# Fitting a nanobody to the loops of a phage beta-sandwich

How does a binder grip a site that is part grease and part charge? The target is an LtfC/p132/Gp6 beta-sandwich domain-containing protein from an unclassified Caudoviricetes phage, and its site mixes aromatic and aliphatic side chains with an acidic loop. Nonpolar surface gains from being covered, while charged groups pay for burial unless they find partners.

Target sequence: MKVSRAVTLGRRAGRLNLELETGAQFVDALQLQAGPNDPEGVTEGTPLDWPDGTESWIVVTNKASRAEQRWDSIILQSWMRWQVQSDLVDLVSREAWAELWIKYDGAEPILWAEGPVSWT

Starting nanobody, 117 residues: QVQLQESGGGLVEAGGSLRLSCLGSGLPFSIYTMGWFRQAPGKEREFVASITAFDGRTNYADSVKGRFTISRDNAKNTVYLQMSSLKPEDTAVYYCAGRLPGFDGVWGQGTQVTVSS

Predicted complex (target, then binder):
Amino acid sequence: MKVSRAVTLGRRAGRLNLELETGAQFVDALQLQAGPNDPEGVTEGTPLDWPDGTESWIVVTNKASRAEQRWDSIILQSWMRWQVQSDLVDLVSREAWAELWIKYDGAEPILWAEGPVSWT
Amino acid sequence: QVQLQESGGGLVEAGGSLRLSCLGSGLPFSIYTMGWFRQAPGKEREFVASITAFDGRTNYADSVKGRFTISRDNAKNTVYLQMSSLKPEDTAVYYCAGRLPGFDGVWGQGTQVTVSS
């Protein structure tokens, strides 16, 4: 399952659709790409590297128990990637909430997107 | 939300110099990649120069290399474009733009630069 979302700067966090499957790993990725009139002067759609020192993670919160998990990404060049083992995925409740956070080096974390977990 | 306001445009003779400023307000200016674009009447908007957040790398359009310099002062929330050896072809509305990676960009209103021959 893949989840990708662009977010408008200065607006509320974007919509996250995190899809999970009982008994399965969560494996997904996001790629940074140039938009129209990119400030680096490259064509729209060109992969761009995430700035050095960038971190990202997903926080999944079970509503009833309020149990939280944090799933860190691996960032390489233009990609953020997650691989979360099924024993951790299976602890997520049906009514859980997910938040995708991005932190640039030297800055406070930014909530990029959030939404309910959905199940296949 | 960051808001951008350009200033410093005007009329200048060919061969002259002009410095544009772009004042940002709002959330932390220092994490934005900043750039200048320009649009002449009847033409598409074109990239002029950029300066990245964090490491301050600069990039220039071939048409302005060696004549224009982009810089930033994060303490003043300002990015500059120093223009030298100006030509009539540099006549355009100049726009300041900023972007965080993974987010849509923000744009200023533009400032007119007119280079007379």
């Amino acid at each position: 399952m893949k989840v990708s979302r662009a977010v408008t700067l200065g607006r509320r966090a974007g919509r996250l659709n995190l899809e999970l499957e009982t008994g399965a790993q969560f494996v997904d990725a996001l790629q940074l790409q140039a938009g129209p009139n990119d400030p680096e002067g490259v064509t729209e759609g060109t992969p761009l590297d995430w700035p050095d020192g960038t971190e990202s993670w997903i926080v999944v919160t079970n509503k009833a128990s309020r149990a939280e998990q944090r799933w860190d990404s691996i960032i390489l060049q233009s990609w953020m990637r997650w691989q979360v083992q099924s024993d951790l995925v299976d602890l997520v409740s049906r009514e859980a909430w997910a938040e995708l956070w991005i932190k640039y080096d030297g800055a406070e974390p930014i909530l990029w997107a959030e939404g309910p977990v959905s199940w296949t | 939300q960051v808001q951008l306001q350009e200033s410093g445009g005007g009329l200048v003779e060919a061969g002259g110099s002009l410095r544009l400023s772009c004042l940002g307000s709002g959330l932390p200016f220092s994490i934005y990649t900043m750039g200048w674009f320009r649009q002449a009447p009847g033409k598409e908007r074109e990239f002029v120069a950029s300066i990245t957040a964090f490491d301050g790398r600069t990039n220039y359009a071939d048409s302005v290399k060696g004549r224009f310099t982009i810089s930033r002062d994060n303490a003043k929330n300002t990015v500059y474009l120093q223009m030298s050896s100006l030509k009539p072809e540099d006549t355009a509305v100049y726009y300041c733009a900023g972007r965080l990676p993974g987010f849509d960009g923000v744009w200023g209103q533009g400032t007119q630069v007119t280079v007379s021959s």

Numbering runs sequentially along each chain, not by an antibody scheme. All structures and outcomes here are computed, not measured. Every swap is in the nanobody and is judged against the reference, the best design so far, which begins as the starting sequence.

## Trial 1: S50G

Problem: S50, in CDR2, rests against target E40. What happens without its side chain?

Solution: The design ranks far better and becomes the reference. G50 only grazes target P39, which binder T33 now contacts, while binder D104 loses its backbone hydrogen bond to target V7. Removing the serine probably makes room for the acidic loop.

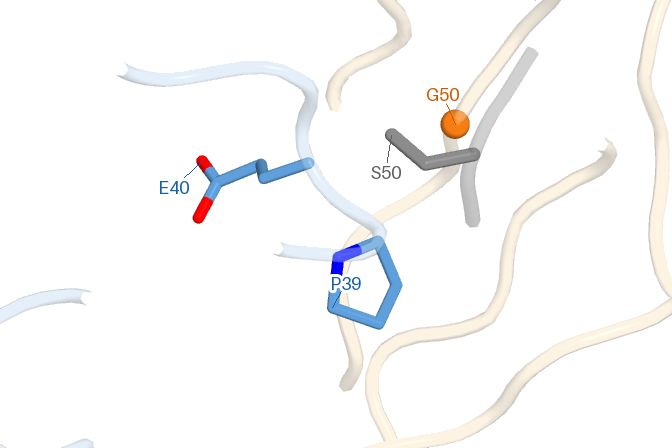
S50G near target P39 and E40, with the old side chain gray, the new one orange and target residues blue. Each close-up shows one of several predicted models, with close polar atoms joined by dashes; the text follows the consensus of the predictions, so the two can differ.

## Trial 2: G35A

Problem: G35, in CDR1, just brushes target P39. What does an added methyl group do?

Solution: It is predicted to weaken binding, so the reference stands. A35 meets target P39, but binder T33 loses target E40. The methyl may nudge the loop, trading one contact for another.

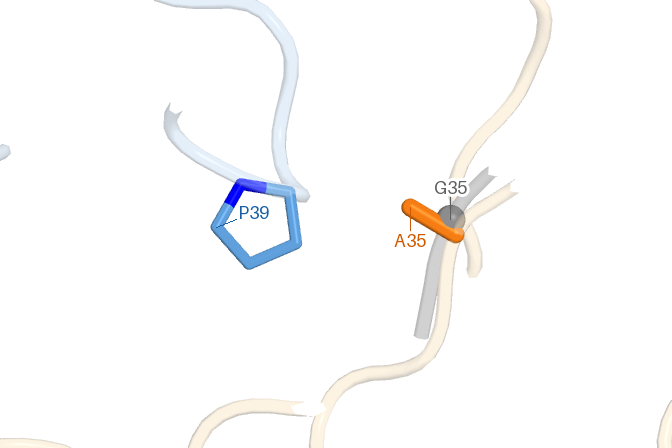
G35A beside target P39.

## Trial 3: I31K + G50A

Problem: I31, in CDR1, leans on target Y104, and G50 skims target P39. How do lysine and alanine fare?

Solution: The pair ranks far worse, with no reliable binding mode. Lysine brings charge to a nonpolar contact and alanine refills the space at 50; either could be responsible.

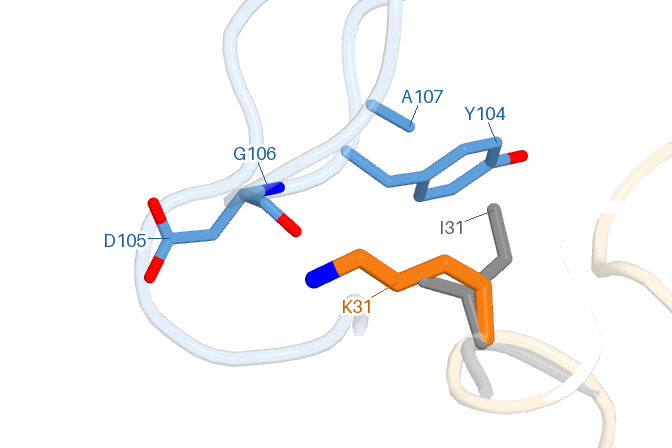
I31K overlaid on the reference pose, near target Y104, D105 and A107.

## Trial 4: D55E

Problem: D55, in CDR2, has no lasting contact with the target. Does a longer acid matter?

Solution: The swap is predicted to be harmless but no help, and is not kept. E55 lies near target D52, a like charge, and gains no favorable partner.

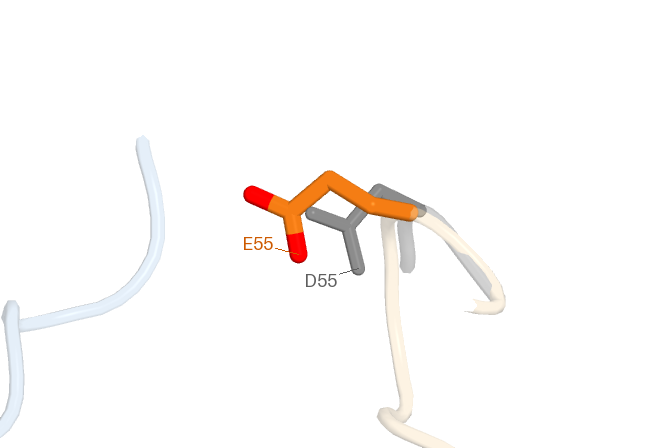
D55E, with no target residue close enough to draw.

## Trial 5: G50N + F54I

Problem: G50 lies at the edge of target P39, and F54, also in CDR2, covers target P51. What do an amide and a branched side chain do here?

Solution: They are predicted to destabilize the complex greatly, and its geometry becomes uncertain. Asparagine may crowd the acidic loop, and isoleucine lacks the flat face that suits a proline ring. The effects cannot be separated.

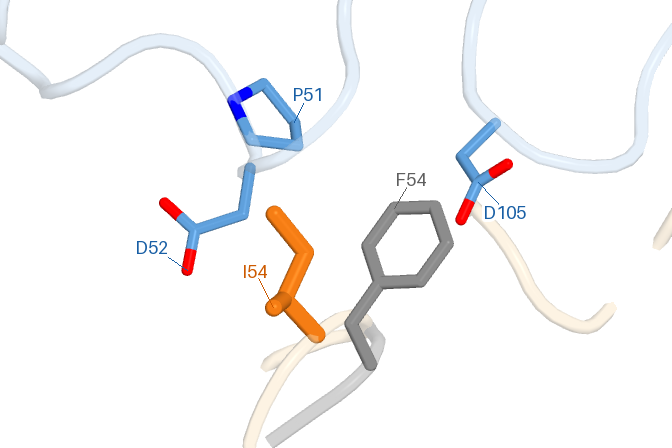
F54I overlaid on the reference pose, near target P51, D52 and D105.

## Trial 6: I31T + L100V + G102F + D104T

Problem: I31 and CDR3's L100 both touch target Y104. Further along CDR3, G102's backbone hydrogen-bonds to target W112, and D104 touches target V7. What if all four change?

Solution: Predicted binding is much weaker, and no dependable placement emerges. A phenyl ring replacing a glycine so close to the target is a plausible culprit, though only one of four.

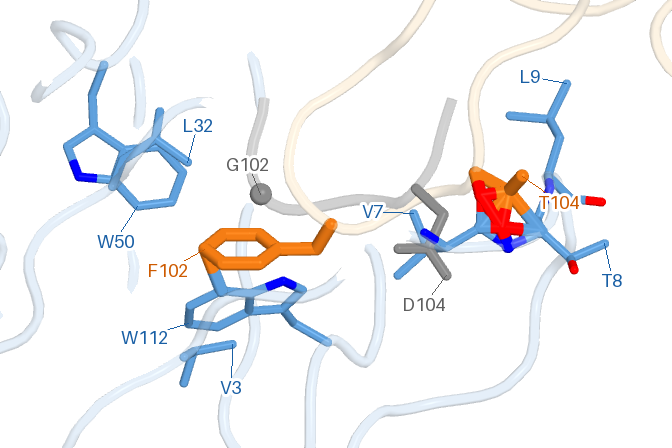
G102F and D104T among target V7, T8, L9 and W112.

## Trial 7: G35I

Problem: G35 makes only glancing contact with target P39. How does isoleucine compare?

Solution: This single swap ranks far worse and leaves the docking unresolved. A bulky, branched side chain probably takes space that target P39 needs.

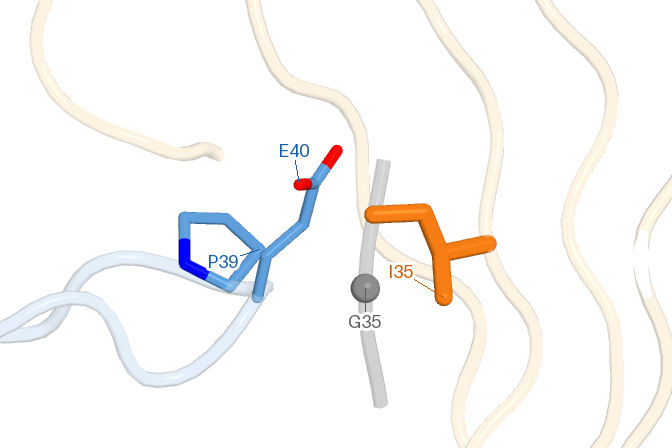
G35I near target P39 and E40.

## Trial 8: G50S + G105D

Problem: G50 grazes target P39, while G105, in CDR3, has no stable target contact. What follows from restoring the serine and adding an acid?

Solution: The combination is predicted to be very harmful, with no trustworthy pose. Serine at 50 already ranked far below glycine in trial 1. The aspartate might also repel the acidic loop, but its share is unknown.

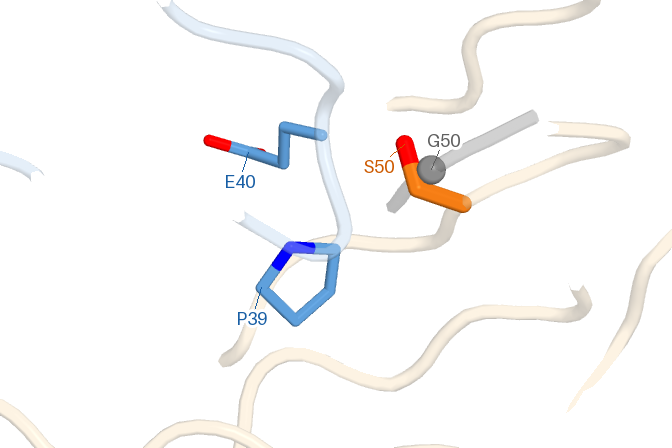
G50S near target P39 and E40.

## Trial 9: G35M

Problem: G35 still only skims target P39. What about a long, flexible side chain?

Solution: Methionine is predicted to weaken binding sharply, and the nanobody finds no clear position. Since flexible methionine fares like branched isoleucine, size is the likelier obstacle than shape.

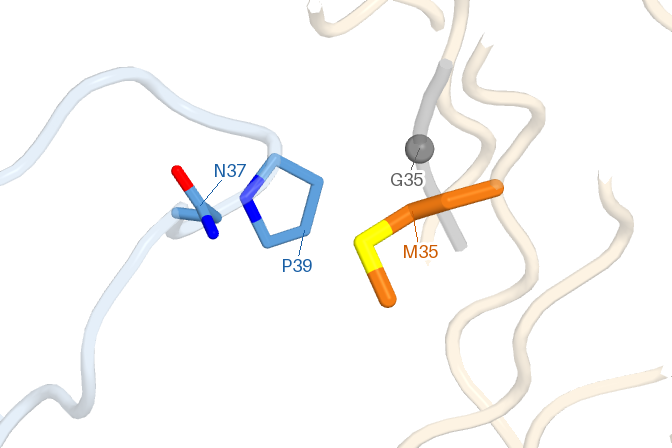
G35M near target N37 and P39.

## Trial 10: T52H + R99Y + G102D + F103D

Problem: CDR2's T52 touches target E40. In CDR3, R99 forms salt bridges with target D38 and E40 and lies against P39, G102 bonds to target W112, and F103 contacts target R5, Y104, I110 and W112. How does this set of swaps fare?

Solution: It ranks far worse, without a credible arrangement of the chains. It removes a positive partner for the acidic loop and aims acids at a largely nonpolar patch. Both seem costly, but neither is tested alone.

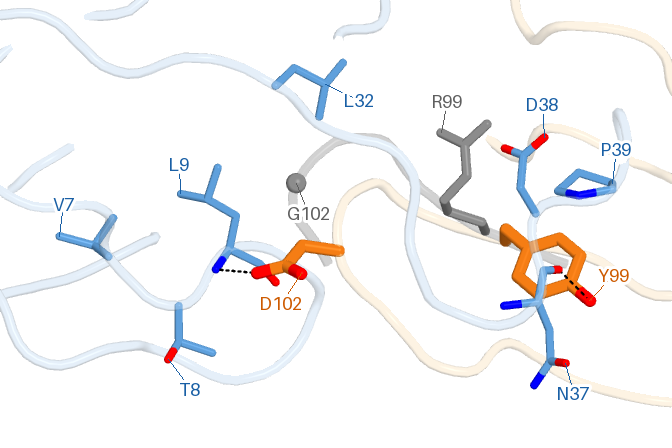
R99Y and G102D with target L9, L32, D38 and P39.

## Trial 11: I31L + P101S + G102A + F103M

Problem: I31 touches target Y104. P101 nestles against target W50, P51 and Y104, with a backbone hydrogen bond to that tyrosine. G102 bonds to target W112, and F103 lies against target R5, Y104, I110 and W112. What do these four substitutions do?

Solution: The variant is predicted to bind far more weakly, and its pose is undetermined. Proline's rigidity, glycine's compactness and phenylalanine's ring vanish together, which may undo the shape of CDR3's tip. No one swap can be blamed.

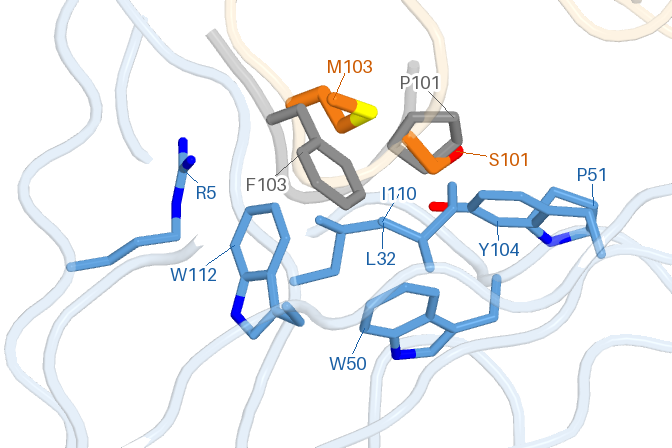
P101S and F103M among target W50, P51, Y104, I110 and W112.

## Trial 12: D104I

Problem: Binder D104 sits against target V7. Does replacing the acid with a hydrocarbon matter?

Solution: The ranking is essentially unchanged, and the reference stays. I104 touches target A6, and binder F103 regains target V7. The aspartate's charge seems dispensable here.

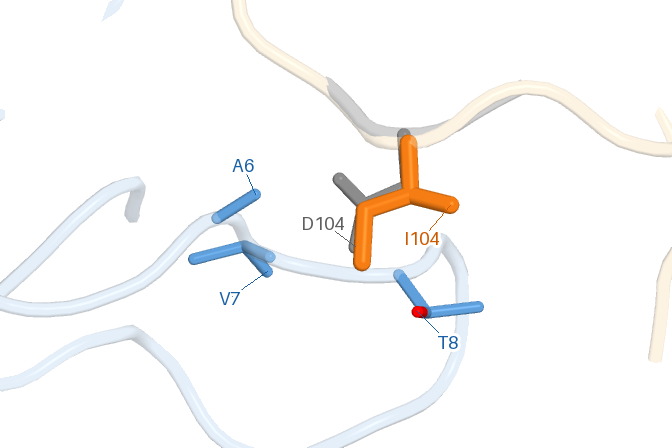
D104I beside target A6, V7 and T8.

## Trial 13: L100A + D104E

Problem: L100 contacts target Y104, and binder D104 contacts target V7. What comes of shortening one and lengthening the other?

Solution: The pair is predicted to strengthen binding and becomes the reference. A100 only brushes target L9 and Y104, but E104 makes a backbone-to-backbone hydrogen bond with target V7 and another hydrogen bond to T8. Binder F54 also reaches target Y104, and F103 reaches target I102. CDR3 may settle more comfortably, though neither swap can claim the gain alone.

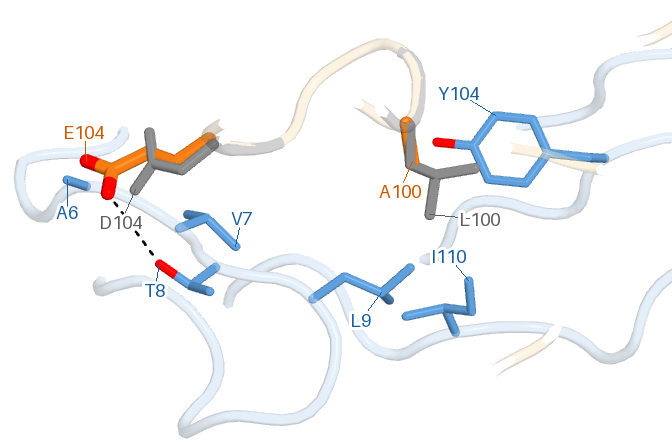
L100A and D104E near target V7, T8, L9 and Y104.

## Trial 14: L27V + I31L + G50L + R57F

Problem: CDR1's L27 touches target L9, I31 touches target Y104, G50 grazes target P39, and CDR2's R57 forms a salt bridge with target E40. How do nonpolar replacements fare at all four?

Solution: Together they rank far worse, and the binding mode is unclear. Crowding at 50 would fit the earlier trials, and losing the salt bridge could add to the cost.

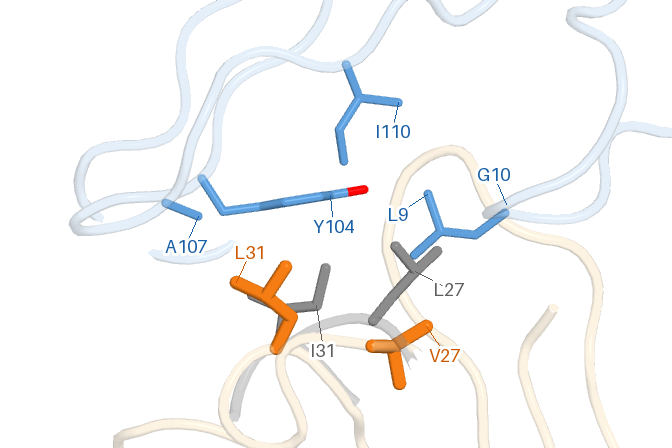
L27V and I31L overlaid on the reference pose, near target L9, Y104 and A107.

## Trial 15: I31L + G35A

Problem: I31 rests on target Y104, and G35 is just within reach of target P39. What do two modest swaps do together?

Solution: They are predicted to destabilize the complex severely, leaving no well-defined pose. Alanine at 35 was unfavorable in trial 2, but no contacts explain a drop this large.

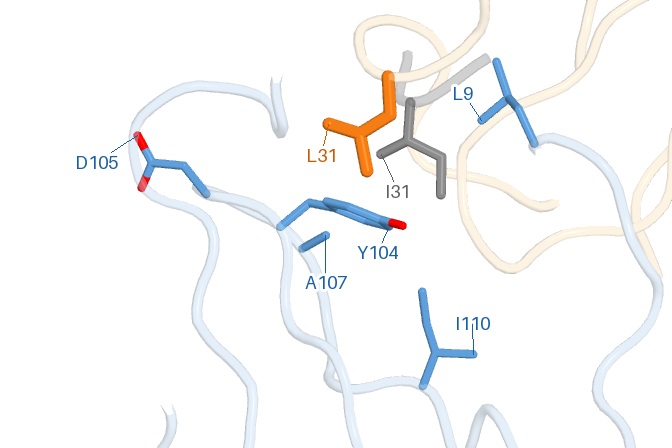
I31L near target L9, Y104 and A107.

## Trial 16: I31L + G35A + A100V + G105L

Problem: I31 touches target Y104, G35 grazes target P39, A100 brushes target L9 and Y104, and G105 has no steady partner. What if the previous pair comes with two larger CDR3 side chains?

Solution: This design is predicted to bind more tightly, and all four swaps enter the reference. L31 contacts target Y104 and A107, V100 meets target Y104, A35 meets target P39, and L105 lies against target N37 and P39. Binder T33 loses target E40, and F103 loses target Y104.

Only A100V + G105L separates this from trial 15, so one or both account for the reversal. Their added nonpolar contacts may support an arrangement that accommodates L31 and A35.

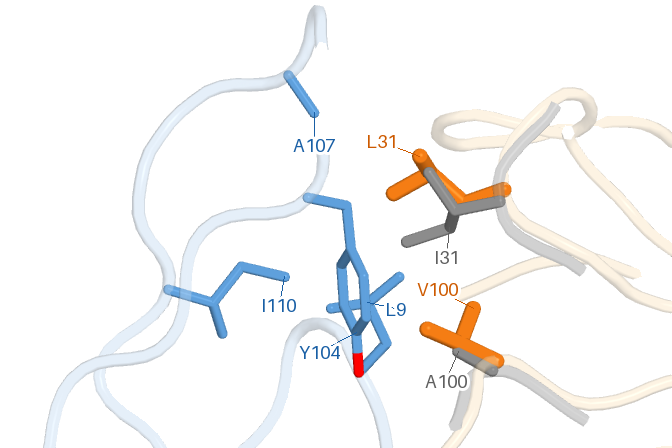
I31L and A100V near target L9, Y104, A107 and I110.

## Trial 17: A35G + G50S + T52S + G102P

Problem: A35 contacts target P39, G50 skims it, T52 touches target E40, and G102 hydrogen-bonds to target W112. What do two reversions, a serine and a proline do?

Solution: The set is predicted to be strongly harmful, with no convincing placement. Proline restricts the backbone and has no amide hydrogen to donate, which could disrupt the bond to target W112. The return of S50 is another suspect.

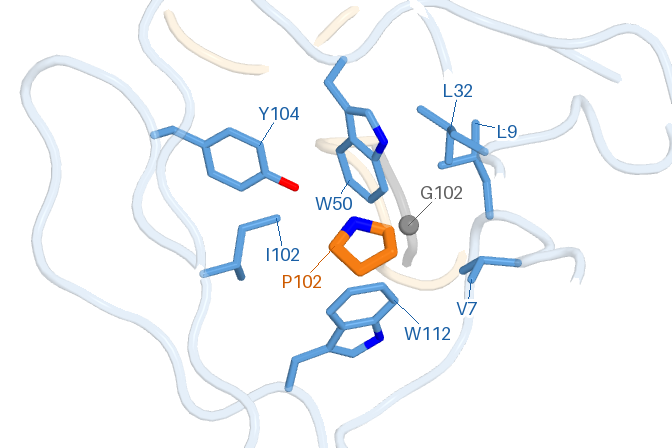
G102P among target L32, W50, Y104 and W112.

## Trial 18: M34D + G102M

Problem: M34, in CDR1, lightly touches target P39, and G102 bonds to target W112. How do aspartate and methionine compare?

Solution: The design ranks far worse and yields no reliable complex. Position 34 usually faces a nanobody's core, where charge is costly, and methionine may not fit at 102. Either could explain the result.

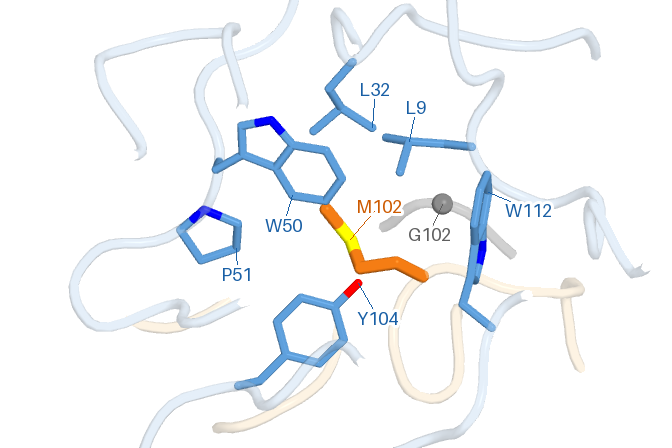
G102M among target L9, L32, W50 and W112.

## What this target wants

The best design overall comes from trial 16. It carries I31L + G35A + S50G + L100V + D104E + G105L relative to the start, ranks far better, and has a confidently predicted interface.

Final sequence: QVQLQESGGGLVEAGGSLRLSCLGSGLPFSLYTMAWFRQAPGKEREFVAGITAFDGRTNYADSVKGRFTISRDNAKNTVYLQMSSLKPEDTAVYYCAGRVPGFELVWGQGTQVTVSS

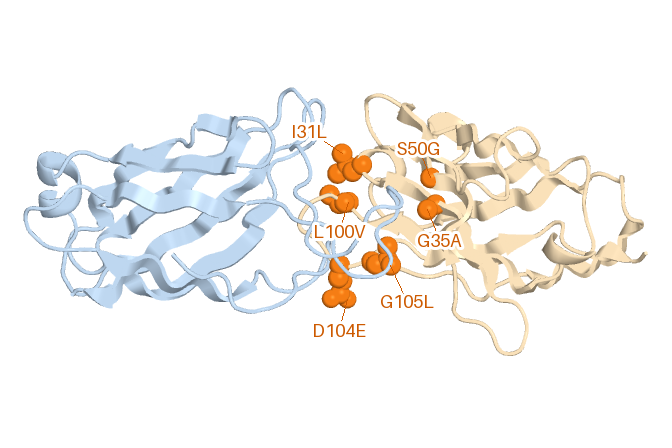
The final complex, target pale blue and nanobody pale orange, with side chains that differ from the start as orange spheres.

At the acidic loop, the predictions favor room and positive charge. Glycine at binder position 50 is the clearest single gain. Binder R57 and R99 pair with target E40, and R99 also with D38. Position 35 favors something small: alanine is accommodated only in the company of V100 and L105, the latter covering target N37 and P39.

At the nonpolar patch, they favor keeping binder P101, G102 and F103. The proline meets target W50, P51 and Y104, the glycine bonds to W112, and the phenylalanine contacts V7, L9, I102, I110 and W112. Binder L31, F54 and V100 surround target Y104 with nonpolar side chains, while binder E104 hydrogen-bonds to target V7 and T8.

The predictions argue against any side chain at binder position 50 and against bulk at 35. Replacing the arginines or residues 101 to 103 also looks unfavorable, though those swaps come only in combinations, so their individual importance remains an inference.